# Side-chain swaps in a minibinder against Csx16

A protein surface that combines a strand edge with nonpolar side chains poses a double problem: a partner has to satisfy the backbone's hydrogen-bonding groups while fitting the side chains around them. The site examined here, on the CRISPR-associated protein Csx16 from Gammaproteobacteria, was of this kind.

Target sequence: MNYLVSRHPGAIAWCQRQSLAIDAILPHLDPALICAGDRVIGTLPLPMVAEVQRRGARYLHLSVSVPSELRGQELSADQLDKLGASLTEYQVHALL

Starting 93-residue minibinder: SKEKLEELKRLLKVILVSPVNPIPGEPAFSVGIVFDENTSEEIKKKIAEKNPDFVIEDNPDEPIDAEEAKKKAFKSEAEALQAFRDFFRDYLQ

Predicted structure:
Amino acid sequence: MNYLVSRHPGAIAWCQRQSLAIDAILPHLDPALICAGDRVIGTLPLPMVAEVQRRGARYLHLSVSVPSELRGQELSADQLDKLGASLTEYQVHALL
Amino acid sequence: SKEKLEELKRLLKVILVSPVNPIPGEPAFSVGIVFDENTSEEIKKKIAEKNPDFVIEDNPDEPIDAEEAKKKAFKSEAEALQAFRDFFRDYLQ
Repeated sequence: MNYLVSRHPGAIAWCQRQSLAIDAILPHLDPALICAGDRVIGTLPLPMVAEVQRRGARYLHLSVSVPSELRGQELSADQLDKLGASLTEYQVHALL
Repeated sequence: SKEKLEELKRLLKVILVSPVNPIPGEPAFSVGIVFDENTSEEIKKKIAEKNPDFVIEDNPDEPIDAEEAKKKAFKSEAEALQAFRDFFRDYLQ
């Protein structure tokens, strides 16, 4: 399953424009849903990213640099694109 | 000492974060500190101030600040691991 975890309509629309399979859109991730071979797209906290990977799923992080004057505003998919939004696959390793 | 190690483990976790396919020569390796929910705000503040090169996650339910992570990323895994070893040594005295 390919999950998009987001509550932001602009981020959802931006992700849907990418050539990606998205099977479900969730406002938050319940890690019990995750199976091996799944893919998760979002802006998850580090402990949740670690749990996604522990369950055998891949994590794609939505990155965008939002100028301080735009923080707290609902950004459209076009605005996110102009700000250089991208998806990057991350991995995490426990050091402690 | 073992006592200080167990204390540190109760306060926080340390996580290395990197892209699966990093671009050579670009900073990509972040050292993240995730505080336990019971860690006091005073301790969180002290640790964050002493470790400006680490990405601090104060609330485990909130996403990583990607802008902060990029500013604090190391160019190599070796440099990130060395930063962790320095932090660890300094804490254990």

At the start, the binder's first strand and the following loop, from Val14 to Val20, paired with the target's C-terminal strand between Glu89 and Leu96. Binder helices covered target Leu95 and Leu96, while several other binder side chains gathered around Leu46, on a target helix.

Every structure and binding outcome below came from computation, and none was measured. Each step made one or two swaps in the parent, meaning the best design up to that point. Swaps always refer to binder residues.

## Ser18Pro

Ser18, in the first strand, was hydrogen-bonded backbone to backbone with target Gln91. Proline here was predicted to weaken affinity greatly, and the starting design remained the parent. The variant could not be placed reliably on the target. Proline lacks an amide hydrogen and restricts the backbone, so it probably disturbed the strand pairing.

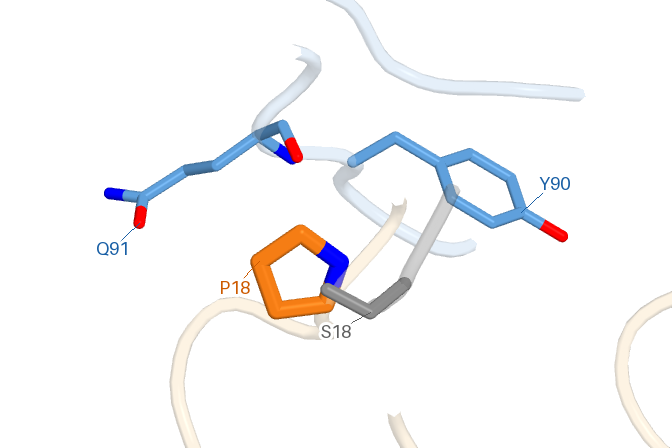
Ser18Pro is shown with the old side chain in gray, the new one in orange, and target Tyr90 and Gln91 in blue. Each close-up shows one of several predicted models, with close polar atoms joined by dashes; the description keeps to bonds found in a majority of the models.

## Ile15Tyr

Ile15, also in the first strand, rested against target Val92. Ile15Tyr left the design a much stronger predicted binder, and it became the parent. Tyrosine kept that contact and reached target Leu46, Pro47, Ala50 and Ala94. Binder Ile64 gained a backbone hydrogen bond to target Leu44, while binder Glu57 let go of target Pro45 and Leu46. The larger ring likely filled a nonpolar space between the target's helix and strand that isoleucine could not span.

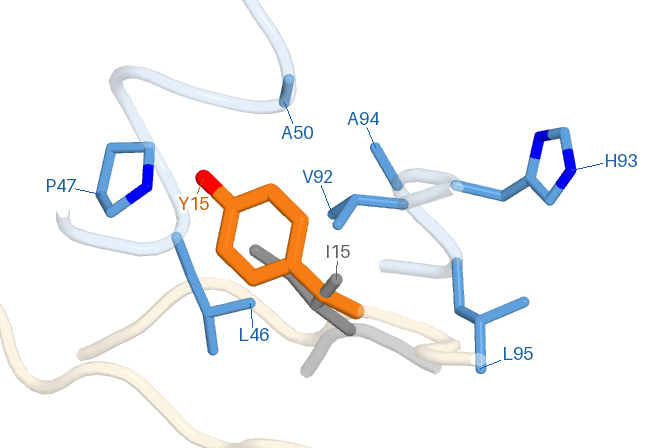
Ile15Tyr is shown among target Leu46, Pro47, Ala50, Val92 and Ala94.

## Val14Ile/Ser18Asn

Val14 paired with the backbone of target Leu95 and touched both it and Leu96; Ser18 now had backbone and side-chain hydrogen bonds with target Gln91. The variant's modelled affinity came out about even with the parent's, and neither swap was kept. Ile14 added a backbone bond to target Leu96, and Asn18 stayed paired with target Gln91 but lost the side-chain bond. Contacts shifted elsewhere too, but the preserved pairing may explain the tolerance.

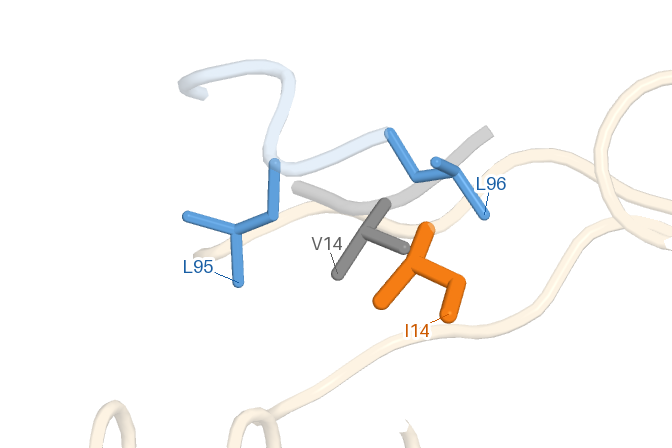
Val14Ile is shown beside target Leu95 and Leu96.

## Tyr15Arg/Phe84Asp

Tyr15 bridged the target's helix and strand, and Phe84, in the binder's fourth helix, covered target Leu95 and Leu96. Together the swaps sharply weakened predicted affinity and were dropped. No dependable bound arrangement emerged. Both put a charge where an aromatic ring had met nonpolar side chains, which probably made burial costly, though their separate effects were not resolved.

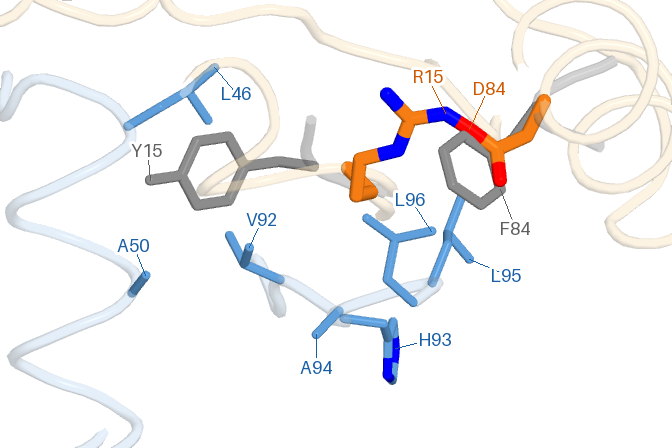
Tyr15Arg/Phe84Asp is shown with target Leu46, Ala50 and Val92 through Leu96.

## Ile64Phe

Ile64, in a binder loop, touched target Leu46 and shared a backbone hydrogen bond with target Leu44. Ile64Phe made the design a stronger binder in the prediction and was carried forward. Phenylalanine kept both contacts and added target His61 and Tyr90, including a backbone hydrogen bond to the histidine. Nearby, binder Ala66 met target Tyr90, and binder Glu67 gained contact with target Val64 while losing a hydrogen bond to target Ser65. The broad ring plausibly seated the loop against the target's aromatic side chains.

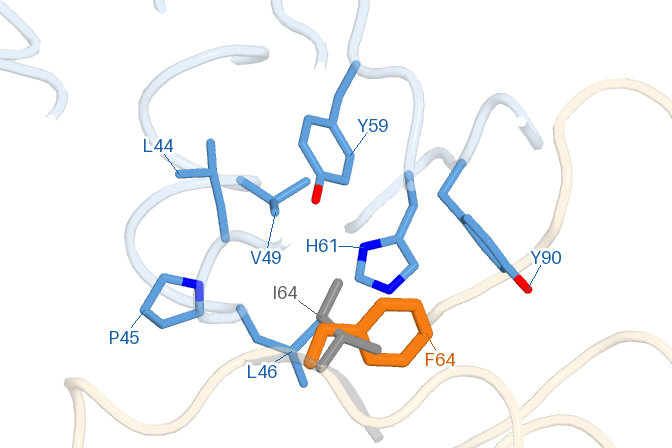
Ile64Phe is shown with target Leu44, Leu46, His61, Tyr90 and their neighbors.

## Phe64Met/Glu67Arg

Phe64 lay against target Leu46, His61 and Tyr90, and Glu67, in the third helix, against target Val64 and Ser65. Set against the parent, the variant's computed affinity came out far behind, and it was discarded. Met64 only grazed target His61 and Tyr90 and lost the loop's backbone bonds, while Arg67 retained only target Ser65. A loosened loop was a likely cause, but either swap could have contributed.

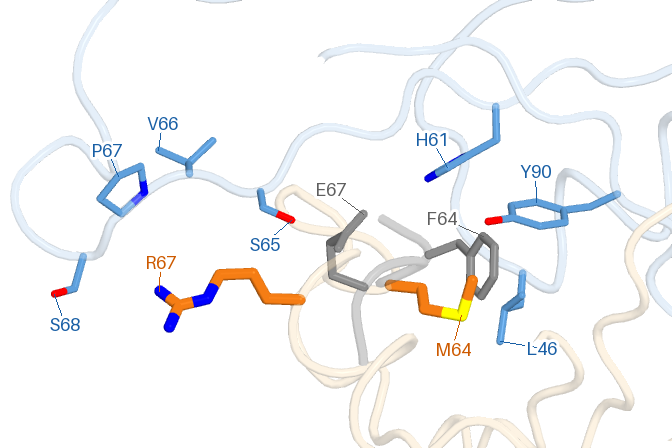
Phe64Met/Glu67Arg is shown with target residues including Leu46, His61, Ser65 and Tyr90.

## Ser18Gln

Ser18 held target Gln91 through backbone and side-chain hydrogen bonds. Glutamine left predicted affinity essentially as it was, so serine stayed. Only the backbone bond survived, suggesting that the side-chain bond added little.

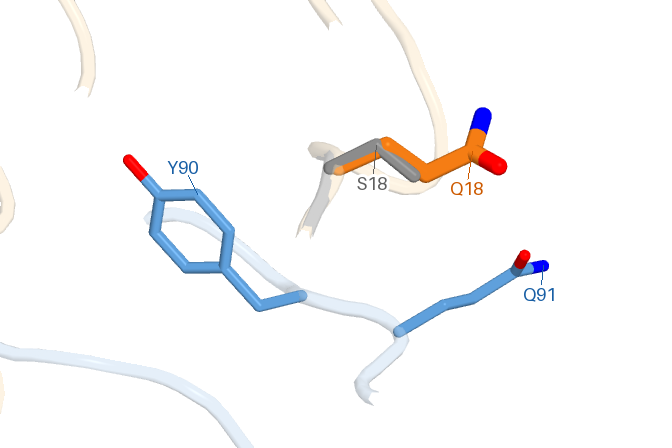
Ser18Gln is shown beside target Tyr90 and Gln91.

## Leu16Met

Leu16, midway along the first strand, paired with target His93 and leaned on target Leu95. Leu16Met gave an about equally good predicted binder and was not adopted. Methionine reproduced both contacts, although binder Leu81 lost touch with target Leu95. One nonpolar side chain apparently stood in for another of similar size.

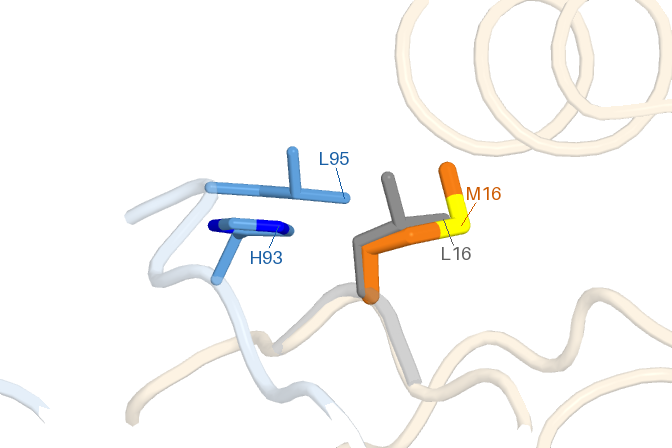
Leu16Met is shown beside target His93 and Leu95.

## Val14Ile

In this parent, Val14 met target Leu95 and Leu96 through both backbone bonds and packing. The variant's expected affinity came out roughly level, and the parent was retained. Ile14 made the same contacts, while binder Phe84 lost target Leu96. Both residues are branched near the backbone and suit a strand, and the extra carbon seemed to offer nothing further.

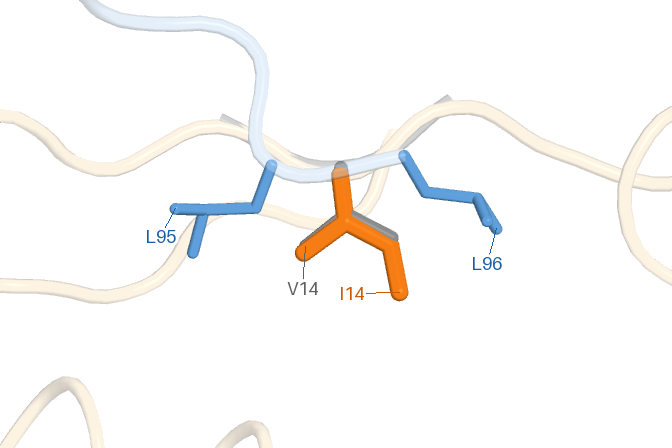
Val14Ile is shown against target Leu95 and Leu96.

## Lys13Asn

Lys13, early in the first strand, only brushed target Leu96. The swap left modelled affinity about unchanged and was not kept. Asn13 had no lasting contact with the target. Binder Val14 lost its backbone bond to target Leu96, and binder Phe88 gained contact with that leucine. Position 13 was probably too peripheral to matter much.

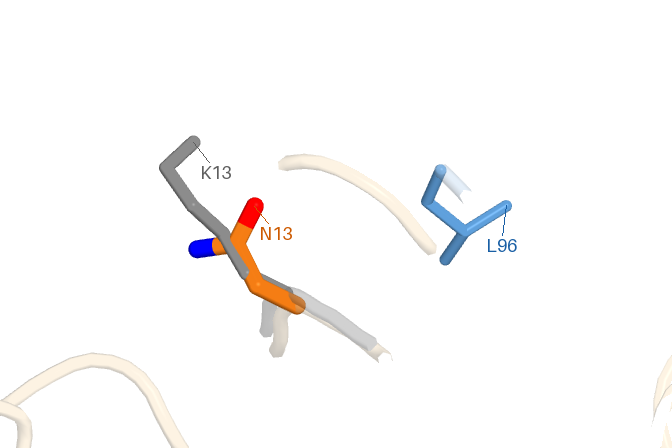
Lys13Asn is shown near target Leu96.

## Phe64Gln

Phe64 touched target Leu46, His61 and Tyr90, with its backbone bonded to target Leu44 and His61. Phe64Gln left the design a weaker predicted binder, and phenylalanine stayed. Gln64 lost all these contacts and merely skimmed target Val64. Binder Val17 also lost target Leu46 and Val92, although binder Glu57 regained target Pro45 and Leu46. A flexible polar amide presumably could not replace the ring on this largely nonpolar patch.

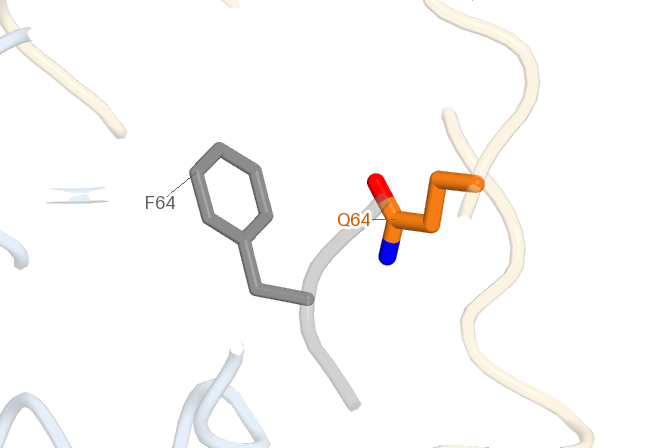
Phe64Gln is shown with the old binder laid onto the new pose and no target residue near enough to draw.

## Pro19Thr

Pro19, at the end of the first strand, rested on target Tyr90. The variant's computed affinity came out about even with the parent's, which remained in place. Thr19 made only glancing contact with target Thr88, Glu89 and Tyr90, while binder Ala66 gained target His61. Close packing at position 19 therefore appeared dispensable.

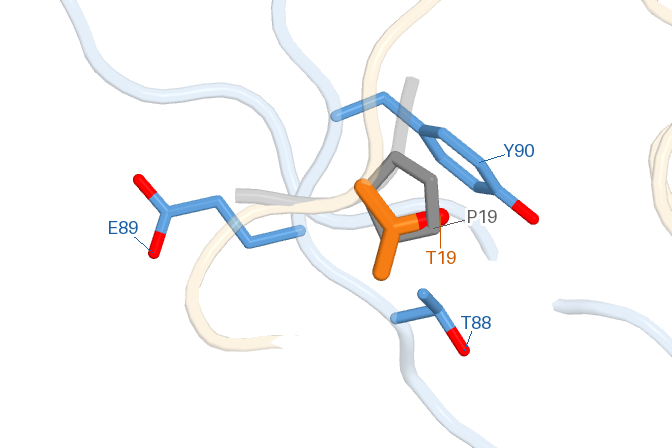
Pro19Thr is shown with target Thr88, Glu89 and Tyr90.

## Val14Met

Val14 was paired with, and packed against, target Leu95 and Leu96. Methionine left predicted affinity much as it was and was not carried forward. Met14 kept the backbone bonds but packed only against target Leu96, and the binder's fourth helix lost some contact with both leucines. As with isoleucine, the pairing seemed to count for more than the exact nonpolar shape.

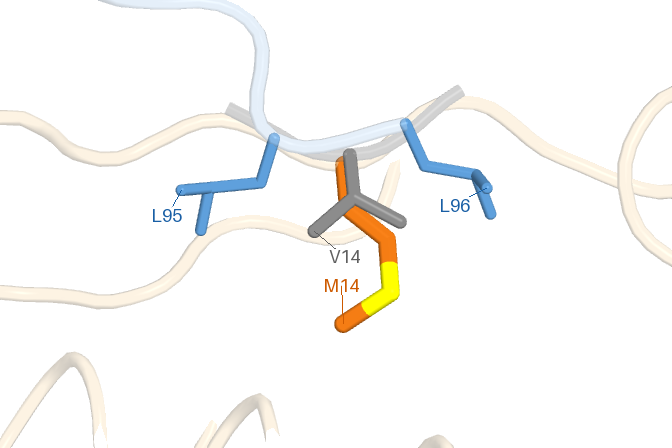
Val14Met is shown beside target Leu95 and Leu96.

## Ser18Pro/Phe64Leu

Ser18 was hydrogen-bonded to target Gln91, and Phe64 sat against target Leu46, His61 and Tyr90. The pair of swaps left the design a far weaker binder in the model and was rejected. The contacts did not explain this well: Leu64 kept all of phenylalanine's partners, and Pro18 retained a backbone bond to target Gln91 while touching it and His93. The earlier Ser18Pro result made proline the likelier cause, but a cost from leucine could not be excluded.

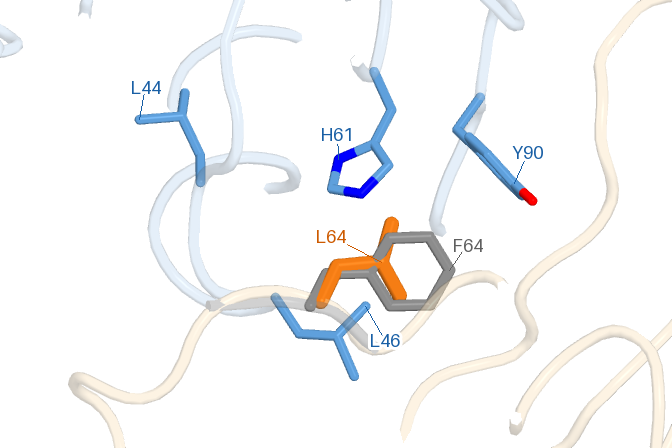
Phe64Leu is shown with target Leu44, Leu46, His61 and Tyr90.

## Phe64Lys/Lys70Glu

Phe64 occupied the patch around target His61, while Lys70, in the third helix, scarcely reached target Ser63 and Tyr90. The variant's predicted affinity came out far behind the parent's, and both swaps were dropped. Lys64 left the patch for target Thr43, and Glu70 formed hydrogen bonds to target His61, Ser63 and Tyr90. These polar contacts apparently did not make up for the lost ring, although neither swap was tested alone.

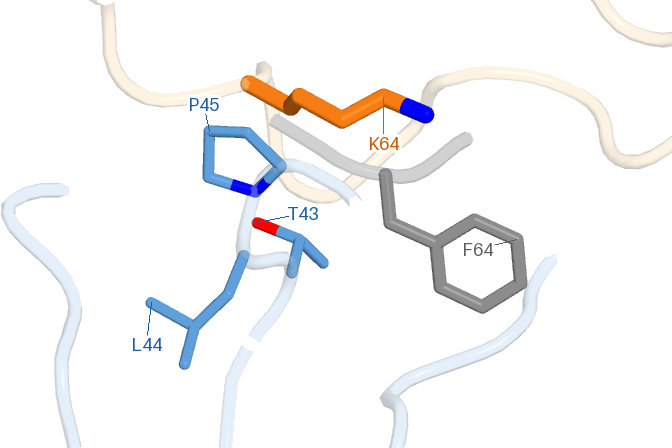
Phe64Lys is shown near target Thr43, Leu44 and Pro45, with the old binder laid onto the new pose.

## Asp61Trp/Phe84Trp

Asp61, in a binder loop, lightly touched target Pro45, and Phe84 covered target Leu95 and Leu96. The swaps left expected affinity about the same, and the parent stood. Each tryptophan repeated its predecessor's contacts, so the added bulk seemed to find no further surface to cover.

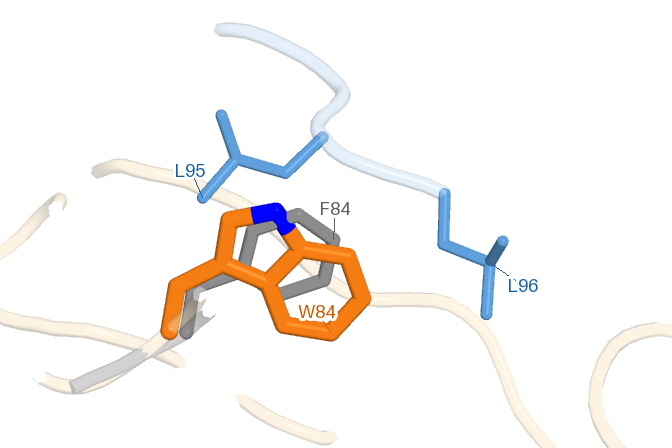
Phe84Trp is shown beside target Leu95 and Leu96.

## Ser18Tyr

Ser18 again began with its hydrogen bonds to target Gln91. Ser18Tyr yielded a comparably good predicted binder and was not retained. Tyrosine preserved the backbone bond, lay against target Gln91 and His93, and hydrogen-bonded to the histidine, while binder Val20 lost target Tyr90. Taken with asparagine and glutamine, this suggested that position 18 mainly needed an unhindered backbone.

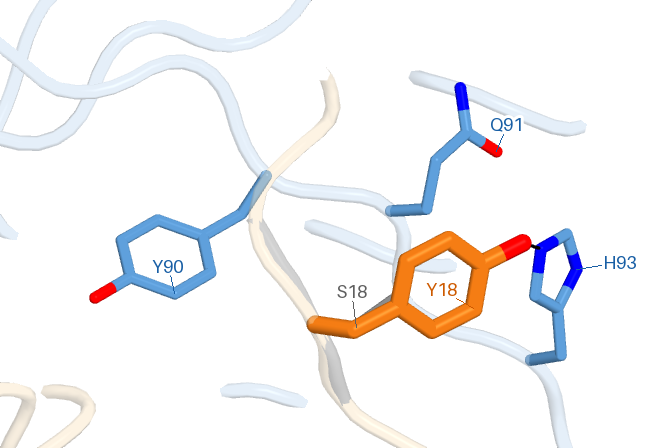
Ser18Tyr is shown with target Tyr90, Gln91 and His93.

## Glu57Tyr/Leu81Val

Glu57, in the third strand, had no persistent target contact in this parent, and Leu81, in the fourth helix, touched target Leu95. The variant's modelled affinity came out ahead, and it became the parent. Tyr57 settled against target Leu46, whereas Val81 made no stable target contact. Binder Pro63 and Glu67 also lost target Thr43 and Val64, respectively. Better cover of target Leu46 was a plausible reason for the gain, but the credit could not be divided between the swaps.

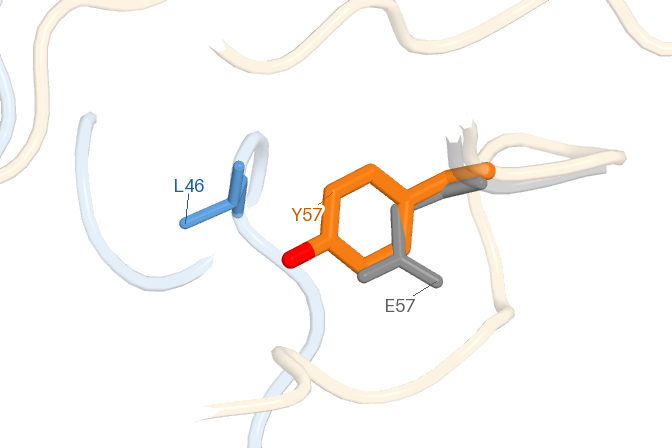
Glu57Tyr is shown beside target Leu46.

## Leu5Val/Lys13Phe

Leu5, in the first helix, and Lys13, in the first strand, each made marginal contact with target Leu96. The swaps left predicted affinity essentially unchanged and were not kept. Neither new side chain engaged the target consistently, as might be expected at the rim of an interface.

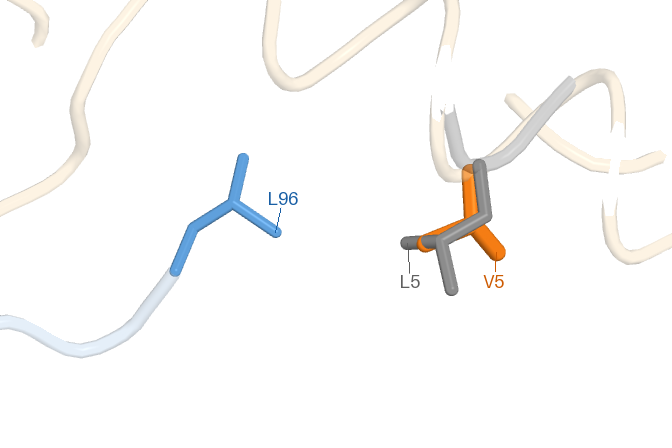
Leu5Val is shown near target Leu96.

## The resulting design

The best design overall was Ile15Tyr/Glu57Tyr/Ile64Phe/Leu81Val. It was predicted to bind far better than the start, with a confidently modelled interface.

Final sequence: SKEKLEELKRLLKVYLVSPVNPIPGEPAFSVGIVFDENTSEEIKKKIAEKNPDFVIYDNPDEPFDAEEAKKKAFKSEAEAVQAFRDFFRDYLQ

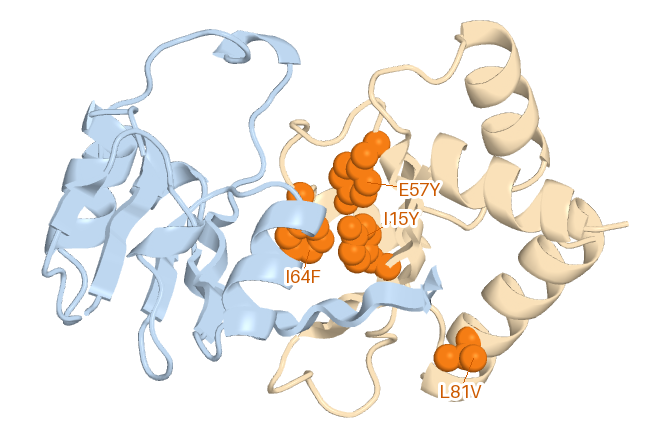
The whole complex is shown with the target in pale blue, the binder in pale orange, and the side chains that differ from the start as orange spheres.

## What the predictions favored for Csx16

The predictions favored a binder strand paired along the target's C-terminal strand, with binder positions 14, 16, 18 and 20 supplying backbone hydrogen bonds. Alternative nonpolar side chains were tolerated at 14 and 16, and position 18 accepted everything tried except proline.

The gains came with aromatic side chains around target Leu46. Tyrosine at binder position 15 spanned the target's helix and strand, and phenylalanine at 64 joined target Leu46 to His61 and Tyr90. Tyrosine at 57 added further cover, though it was tested only alongside Leu81Val. Binder Val17 and Val34 completed this nonpolar cluster, while Leu8, Lys9 and an aromatic residue at 84 covered the target's terminal leucine. Swaps at binder positions 5, 13, 19 and 61 made little difference.

The predictions disfavored proline at 18, glutamine at 64, and every paired swap that removed the ring at 64 or put charges at 15 and 84. Extra side-chain hydrogen bonds brought no evident benefit. The designs expected to bind best kept the strand pairing intact and covered the neighboring nonpolar surface with aromatic rings.